# Designing a minibinder against arogenate dehydrogenase

The target is arogenate dehydrogenase from Eubacteriales, an enzyme of tyrosine biosynthesis. The sequence used here may cover just one domain.

Target sequence: MCPAGVEFIASHPMAGRETSSVEHAAEVNFAPANFIITPTEKNTPEAIQWAKDLAEVLGFHHICTLTVQEHDKMIGYVSQLCHAIAVSLMCANDNSSLCEYTGDSFRDLTRIARINDKMWAELFLWNKQNLISEIDQFDAALQQMRSALVADDRNRLEEMFRLSTQRRAAFDKKLPE

Starting binder, 68 residues: GDMFIQIELSKNSPRVRVRFFVDDDDDVAVAFAVARKTRRFLREKSKKENLEYYLDVFLSDDDDDFVF

A model of the two together, with the target as the first chain:
């Protein structure tokens, strides 16, 4: 009797380049990664169990649930802001010869600037309050660096670089070589 | 890279559709491994529960449904 009802449940496996071997694409180890399920009020226990069963089959050891709000805040920073930065970097410079002068660093930083315009526009607008907040915080950090440059403030620059290095170090521990 | 998984359950028929959305080239290998394991899981559950299943993979610059 229910009209042609459909239930959707979304999940976000937190796995990427760091958790897989490019040389052995068929041999992916998800054990150290998180599988995040984001149920809504409309989701039934059956749908949540389907997502959990899938995560277990894929080999994830850490299956967790976040509210949509918690997930959207996290994604606003770790994914959407990164895309916004890369896209903005490509848009800010109209030098058509730029590719002739760049190396691995620029190429790596802008890798994700090649995006599906329709899909990402929808994603950005869906999460706009969180994304705008992240953009504002990023801009404030960038303005601090700019101000240090204007003032010839070497100590401030060095402090920012040390903090960046300290925080980035935790990410290096996830890539076995 | 970002990968999102949407699971669609039909209330009026024994049907499940799993969609993978893959954002970049680094995640294609991961998406392939995920899709293969998911297809096996859906096939086994289909036999046990008399279930129709569908699996779609959408790539960042391509929405070809038949990658897997």
């Amino acid at each position: 009797m229910c009209p042609a009802g459909v239930e959707f449940i979304a999940s976000h496996p937190m796995a990427g380049r760091e958790t897989s071997s490019v040389e052995h694409a068929a041999e992916v180890n998800f054990a150290p990664a998180n599988f995040i399920i984001t149920p809504t009020e409309k989701n039934t226990p059956e749908a949540i169990q389907w997502a959990k069963d899938l995560a277990e089959v894929l080999g994830f050891h850490h299956i967790c649930t976040l509210t949509v709000q918690e997930h959207d805040k996290m994604i606003g920073y770790v994914s959407q802001l990164c895309h916004a930065i890369a896209v903005s970097l490509m848009c800010a410079n109209d030098n058509s010869s730029l590719c002739e002068y760049t190396g691995d660093s620029f190429r790596d930083l802008t890798r994700i600037a090649r995006i599906n315009d329709k899909m990402w526009a929808e994603l950005f607008l869906w999460n706009k309050q969180n994304l705008i907040s992240e953009i504002d915080q990023f801009d404030a950090a960038l303005q601090q660096m700019r101000s240090a440059l204007v003032a010839d403030d070497r100590n401030r620059l060095e402090e920012m670089f040390r903090l960046s290095t300290q925080r980035r170090a935790a990410f290096d521990k996830k890539l076995p070589e | 890279g970002d990968m999102f998984i949407q699971i669609e359950l039909s209330k009026n028929s024994p049907r499940v559709r799993v969609r993978f959305f893959v954002d970049d080239d680094d995640d294609v290998a991961v998406a392939f491994a995920v899709a293969r394991k998911t297809r096996r899981f859906l096939r086994e559950k289909s036999k046990k529960e008399n279930l129709e299943y569908y699996l779609d993979v959408f790539l960042s610059d391509d929405d070809d449904d038949f990658v897997f």

The site centres on an exposed target strand running from V6 to P13, which pairs with the binder's first strand through backbone hydrogen bonds. Beside it, a target helix presents W50, L54 and L58 to the binder's helix. Binder loops reach a further region around target H83, R111 and W120.

All structures and binding effects here are computed and await experimental confirmation. Each round makes one or two swaps in the reference, meaning the best design so far, and compares the result with it.

## Round 1: R36Y/K45F

Both swaps put aromatic rings in the binder's helix. In the starting design, R36 only grazes target A26, while K45 lies against target W50.

Scoring R36Y/K45F suggests poorer binding, so the starting design remains the reference. The variant has no reliable pose from which to read contacts. Trading two flexible, charged side chains for rings may disturb the helix or its docking, but neither swap can be blamed individually.

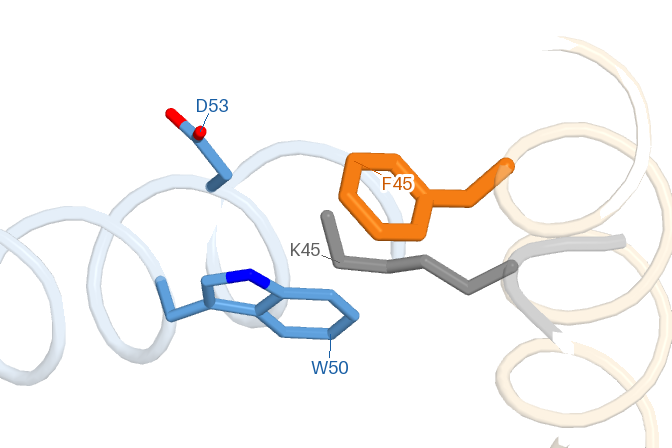
Binder swap K45F beside target W50 and D53, with the old side chain in gray, the new one in orange and target residues in blue. These views use one predicted model apiece and draw its polar contacts as dashes; the text counts only contacts that most of the models share.

## Round 2: A29D/K45R

Binder A29 makes marginal contact with target A25. K45, on the same binder helix, again starts out against target W50.

With A29D/K45R, the binder ends up binding better in the prediction, and this variant becomes the reference. D29 now rests on target A25, while R45 keeps the contact with target W50 and adds a salt bridge to target D53. Arginine plausibly suits this spot because it can lie along a ring while reaching a carboxylate. Since the swaps arrive together, the salt bridge's own contribution is unknown.

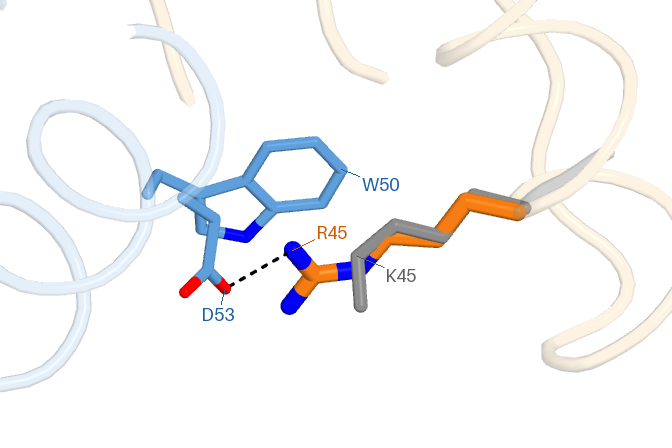
Binder swap K45R with target W50 and D53.

## Round 3: F4I/L51T

F4, in the binder's first strand, leans on target A10. L51, in a binder loop, is one of several side chains around target W50.

In the model, F4I/L51T renders the binder far less sticky toward the target, and both swaps are dropped. No trustworthy pose emerges. Both replacements are smaller and branch at the beta carbon, and threonine is also polar, so lost hydrophobic packing at either position is a reasonable guess.

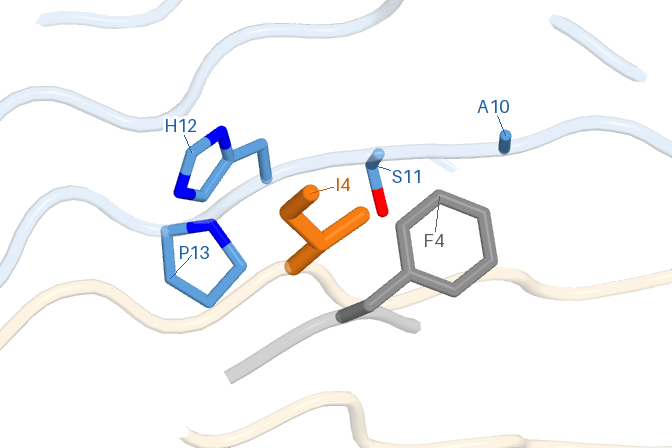
Binder swap F4I near target A10, S11, H12 and P13.

## Round 4: V34M

V34 sits on the binder helix and touches target F30 and L58.

V34M brings a large predicted enhancement of binding and joins the reference. M34 retains both contacts and also reaches target P13 and F60. Valine appears too short to fill this hydrophobic pocket, whereas methionine's long, flexible chain can follow its contours. Because this swap is made alone, the gain can be assigned to it.

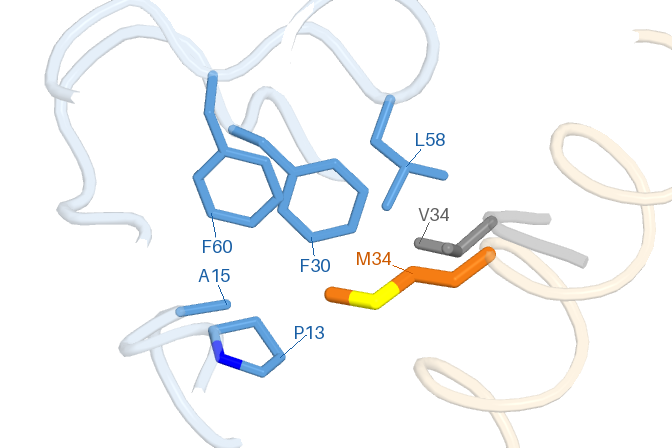
Binder swap V34M among target P13, A15, F30, L58 and F60.

## Round 5: I5Q/E8R

Both positions lie in the binder's pairing strand. I5 shares a backbone hydrogen bond with target S11 and nestles against target P13 and F35, while E8 lies over target V6 and F8.

Carrying I5Q/E8R, the binder is predicted to bind far worse than the reference, which stays as it is. The model cannot place the variant with confidence. Glutamine would put a polar amide among nonpolar neighbours, a likely cost, although the charge reversal at binder position 8 could also be responsible.

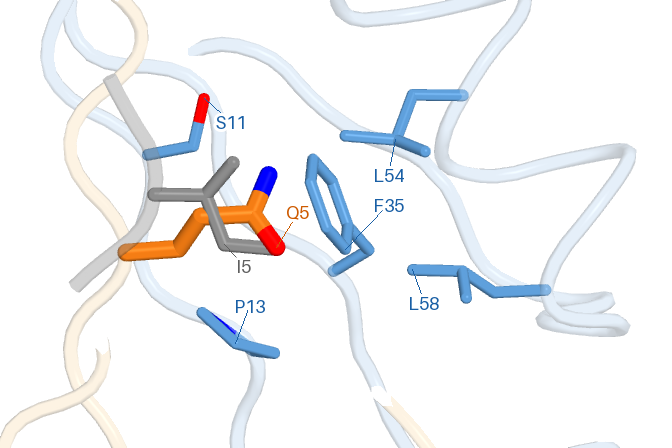
Binder swap I5Q near target S11, P13, F35, L54 and L58.

## Round 6: K11R

K11, in the loop after the binder's first strand, touches target G5 and forms a backbone-to-backbone hydrogen bond with it.

Scoring K11R suggests essentially unchanged binding, so lysine stays. R11 makes the same contacts. The hydrogen bond needs only the main chain, which probably explains why one long, positive side chain serves as well as another.

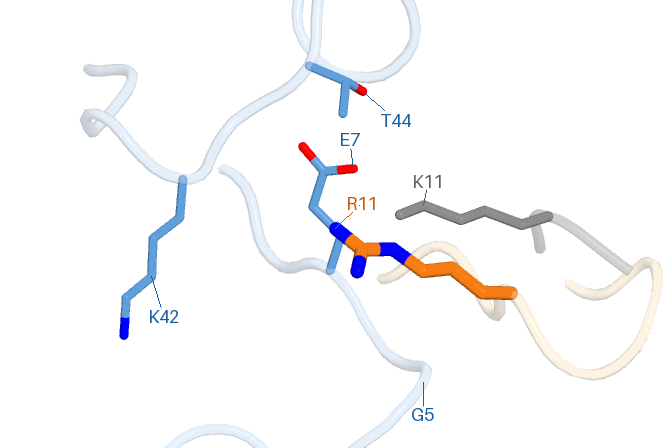
Binder swap K11R near target G5, E7, K42 and T44.

## Round 7: M3I/D23L

M3, in the binder's first strand, rests on target P13. Binder loop residue D23 only brushes target M119 in the current reference.

As for M3I/D23L, the binder ends up with better predicted binding, and both swaps enter the reference. I3 keeps the contact with target P13. L23 settles against target M119, W120 and L123, and its backbone forms a hydrogen bond to W120. Elsewhere, binder G1 and D24 gain hydrogen bonds to target H12 and H83 respectively, and binder F4 meets target H71.

Replacing a carboxylate with leucine beside a hydrophobic patch is the most natural explanation, but M3I may share the credit.

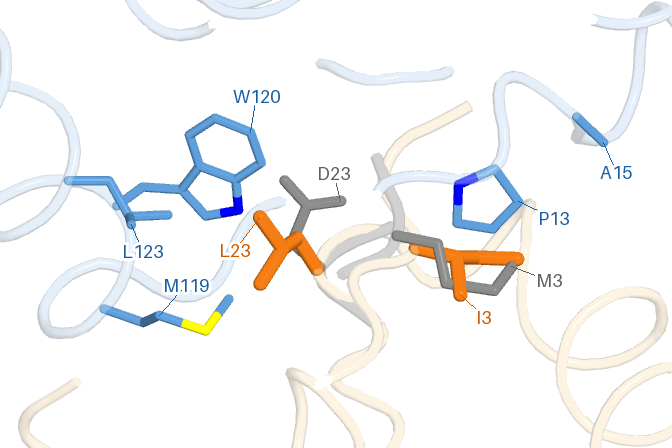
Binder swaps D23L and M3I with target P13, A15, M119, W120 and L123.

## Round 8: R45F/F68W

Binder R45 lies against target W50 and forms a salt bridge with target D53. F68, the binder's last residue, has only a glancing contact with target L123.

The model finds that R45F/F68W leaves the binder about as sticky as before, so neither swap is kept. F45 still touches target W50 but cannot form the salt bridge, and W68 makes fuller contact with target L123. Other contacts shift in both directions: binder F66 gains target M119, for example, while binder M34 loses target F60.

Gains may be offsetting losses, but the salt bridge appears dispensable in this setting. The result also cautions against blaming round 1 on phenylalanine alone.

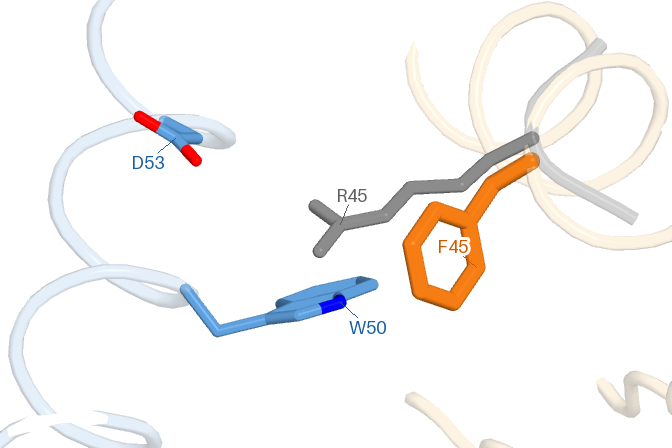
Binder swap R45F beside target W50 and D53.

## Round 9: N12G

N12 sits in a binder loop, just within reach of target G5.

N12G has no net effect on predicted binding, and asparagine is retained. Binder G12 is equally peripheral to target G5, so the side chain it replaces probably contributes little to the interface.

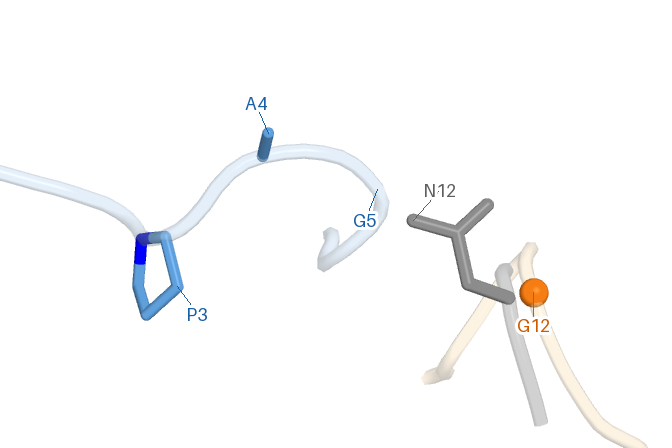
Binder swap N12G near target P3, A4 and G5.

## Round 10: V16W/M34F

V16, in the binder's second strand, touches target W50. Binder M34 occupies the pocket lined by target P13, F30, L58 and F60.

Carrying V16W/M34F, the binder is expected to bind far worse than the reference, and the pair is discarded. Both new rings touch the same target residues as their predecessors. Nearby, binder F4, I5 and L9 lose contact with target H71, L54 and E46 respectively, while binder I5 gains target S11 and binder V18 gains target W50.

These shifts do not clearly explain so large a drop. One or both rigid rings may crowd the interface, since touching the same neighbours need not mean fitting them equally well.

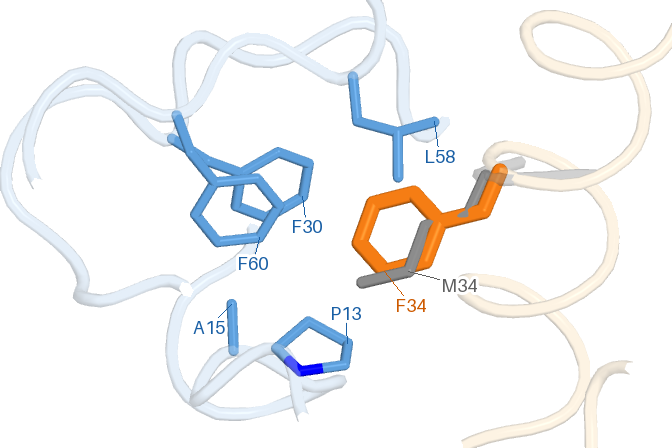
Binder swap M34F among target P13, A15, F30, L58 and F60.

## Round 11: D29M

Binder D29, introduced in round 2, no longer has a steady target contact in the reference.

Scoring D29M suggests about the same binding, so aspartate remains. M29 reaches target V22, but this contact at the rim may bury too little surface to matter. The position seems to accept very different chemistries.

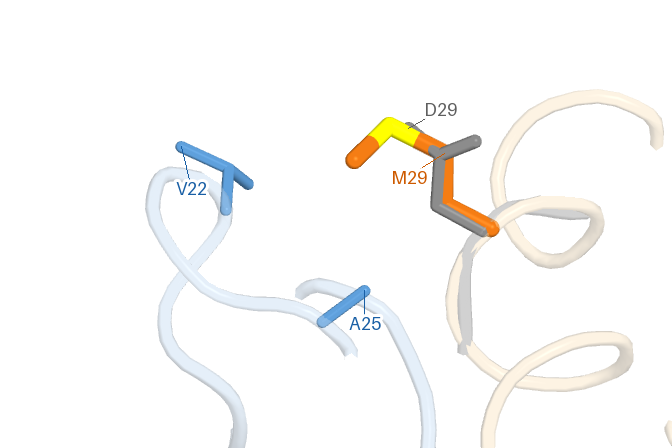
Binder swap D29M near target V22 and A25.

## Round 12: V30T/D65P

Binder V30, in the helix, sits against target G16 and F30. D65, in the binder's tail, has no lasting contact with the target.

With V30T/D65P, the modelled binder ends up binding about as well as before, and the reference is unchanged. T30 keeps both contacts, probably because threonine closely matches valine in shape. P65 stays clear of the target, like the aspartate it replaces.

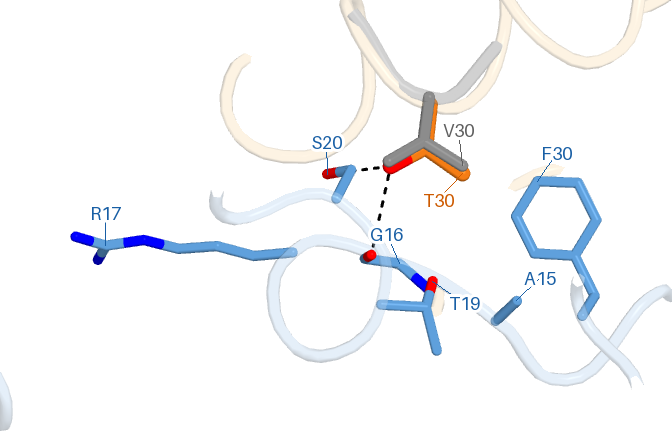
Binder swap V30T near target A15, G16, R17, T19, S20 and F30.

## Round 13: D24I

Binder loop residue D24 forms a hydrogen bond with target H83 and touches target I112.

In the prediction, D24I makes the binder no more or less sticky, so it is not adopted. I24 gives up the hydrogen bond and instead lies against target H83 and W120. The new nonpolar packing may roughly repay what is lost.

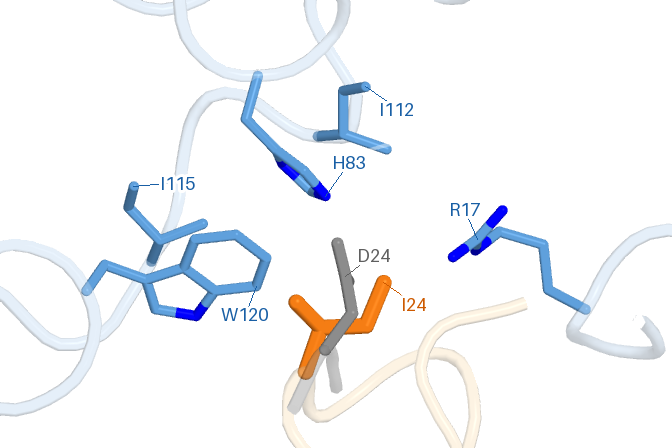
Binder swap D24I among target R17, H83, I112, I115 and W120.

## Round 14: V67N

V67, near the end of the binder's tail, makes no persistent target contact.

The change to asparagine has no net effect on computed binding, and valine stays. N67 also lacks a steady partner, which probably explains why its polarity matters little. Binder D2 picks up a contact with target W120, without evident benefit.

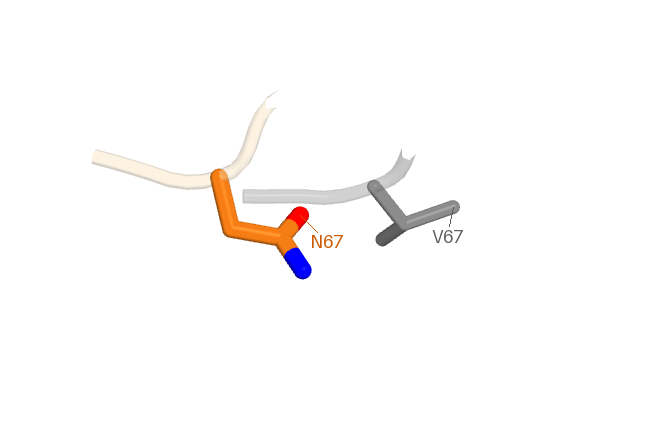
Binder swap V67N, with no target residue close enough to be drawn.

## Round 15: F66L

F66, another binder tail residue, has no stable contact with the target in the reference.

Carrying F66L, the binder is predicted to bind much like the reference, and the swap is left out. L66 does reach target M119, but an extra contact from a presumably mobile tail may be worth little.

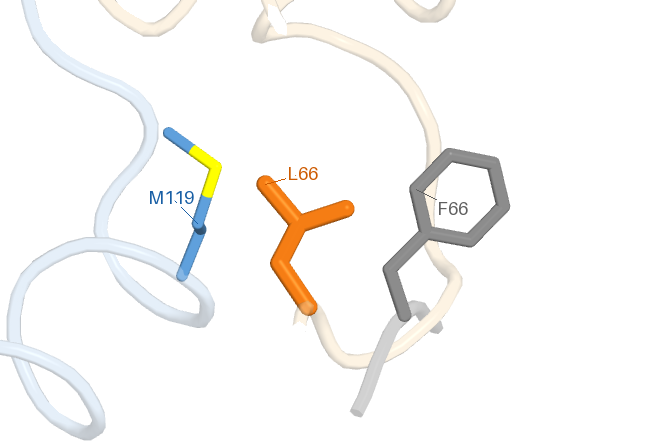
Binder swap F66L beside target M119.

## The final design

The best design is the reference established in round 7, carrying M3I/D23L/A29D/V34M/K45R. Its modelled interface is confident, and its predicted binding is far better than that of the starting binder.

Final sequence: GDIFIQIELSKNSPRVRVRFFVLDDDDVDVAFAMARKTRRFLRERSKKENLEYYLDVFLSDDDDDFVF

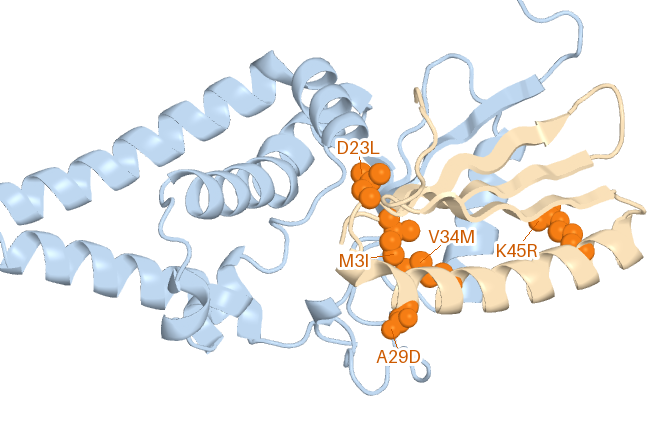
The final complex, with the target in pale blue, the binder in pale orange and side chains that differ from the start as orange spheres.

## What this target wants

The predictions favor a binder strand whose positions 5, 7 and 9 pair with the backbone of target S11, I9 and E7, with hydrophobic side chains at all three and phenylalanine retained at binder position 4. On the binder helix, the clearest preference is for a long, flexible methionine at position 34, filling the pocket of target P13, F30, L58 and F60.

Target W50 is surrounded by binder V16, F41, L42, R45 and L51. Arginine at position 45 also reaches target D53, though that salt bridge appears optional. Leucine at binder position 23, facing target M119, W120 and L123, is favored in combination with M3I.

The predictions argue against making the core contacts smaller or more polar, as in F4I/L51T and I5Q/E8R, and against the paired bulky rings of V16W/M34F. R36Y/K45F also fares worse, and in none of these pairs is the culprit isolated. The swaps tried at binder positions 11, 12, 24 and 30, D29M and the tail changes leave predicted binding about where it was, so the models favor attention to the fit of the hydrophobic core over extra contacts at its edges.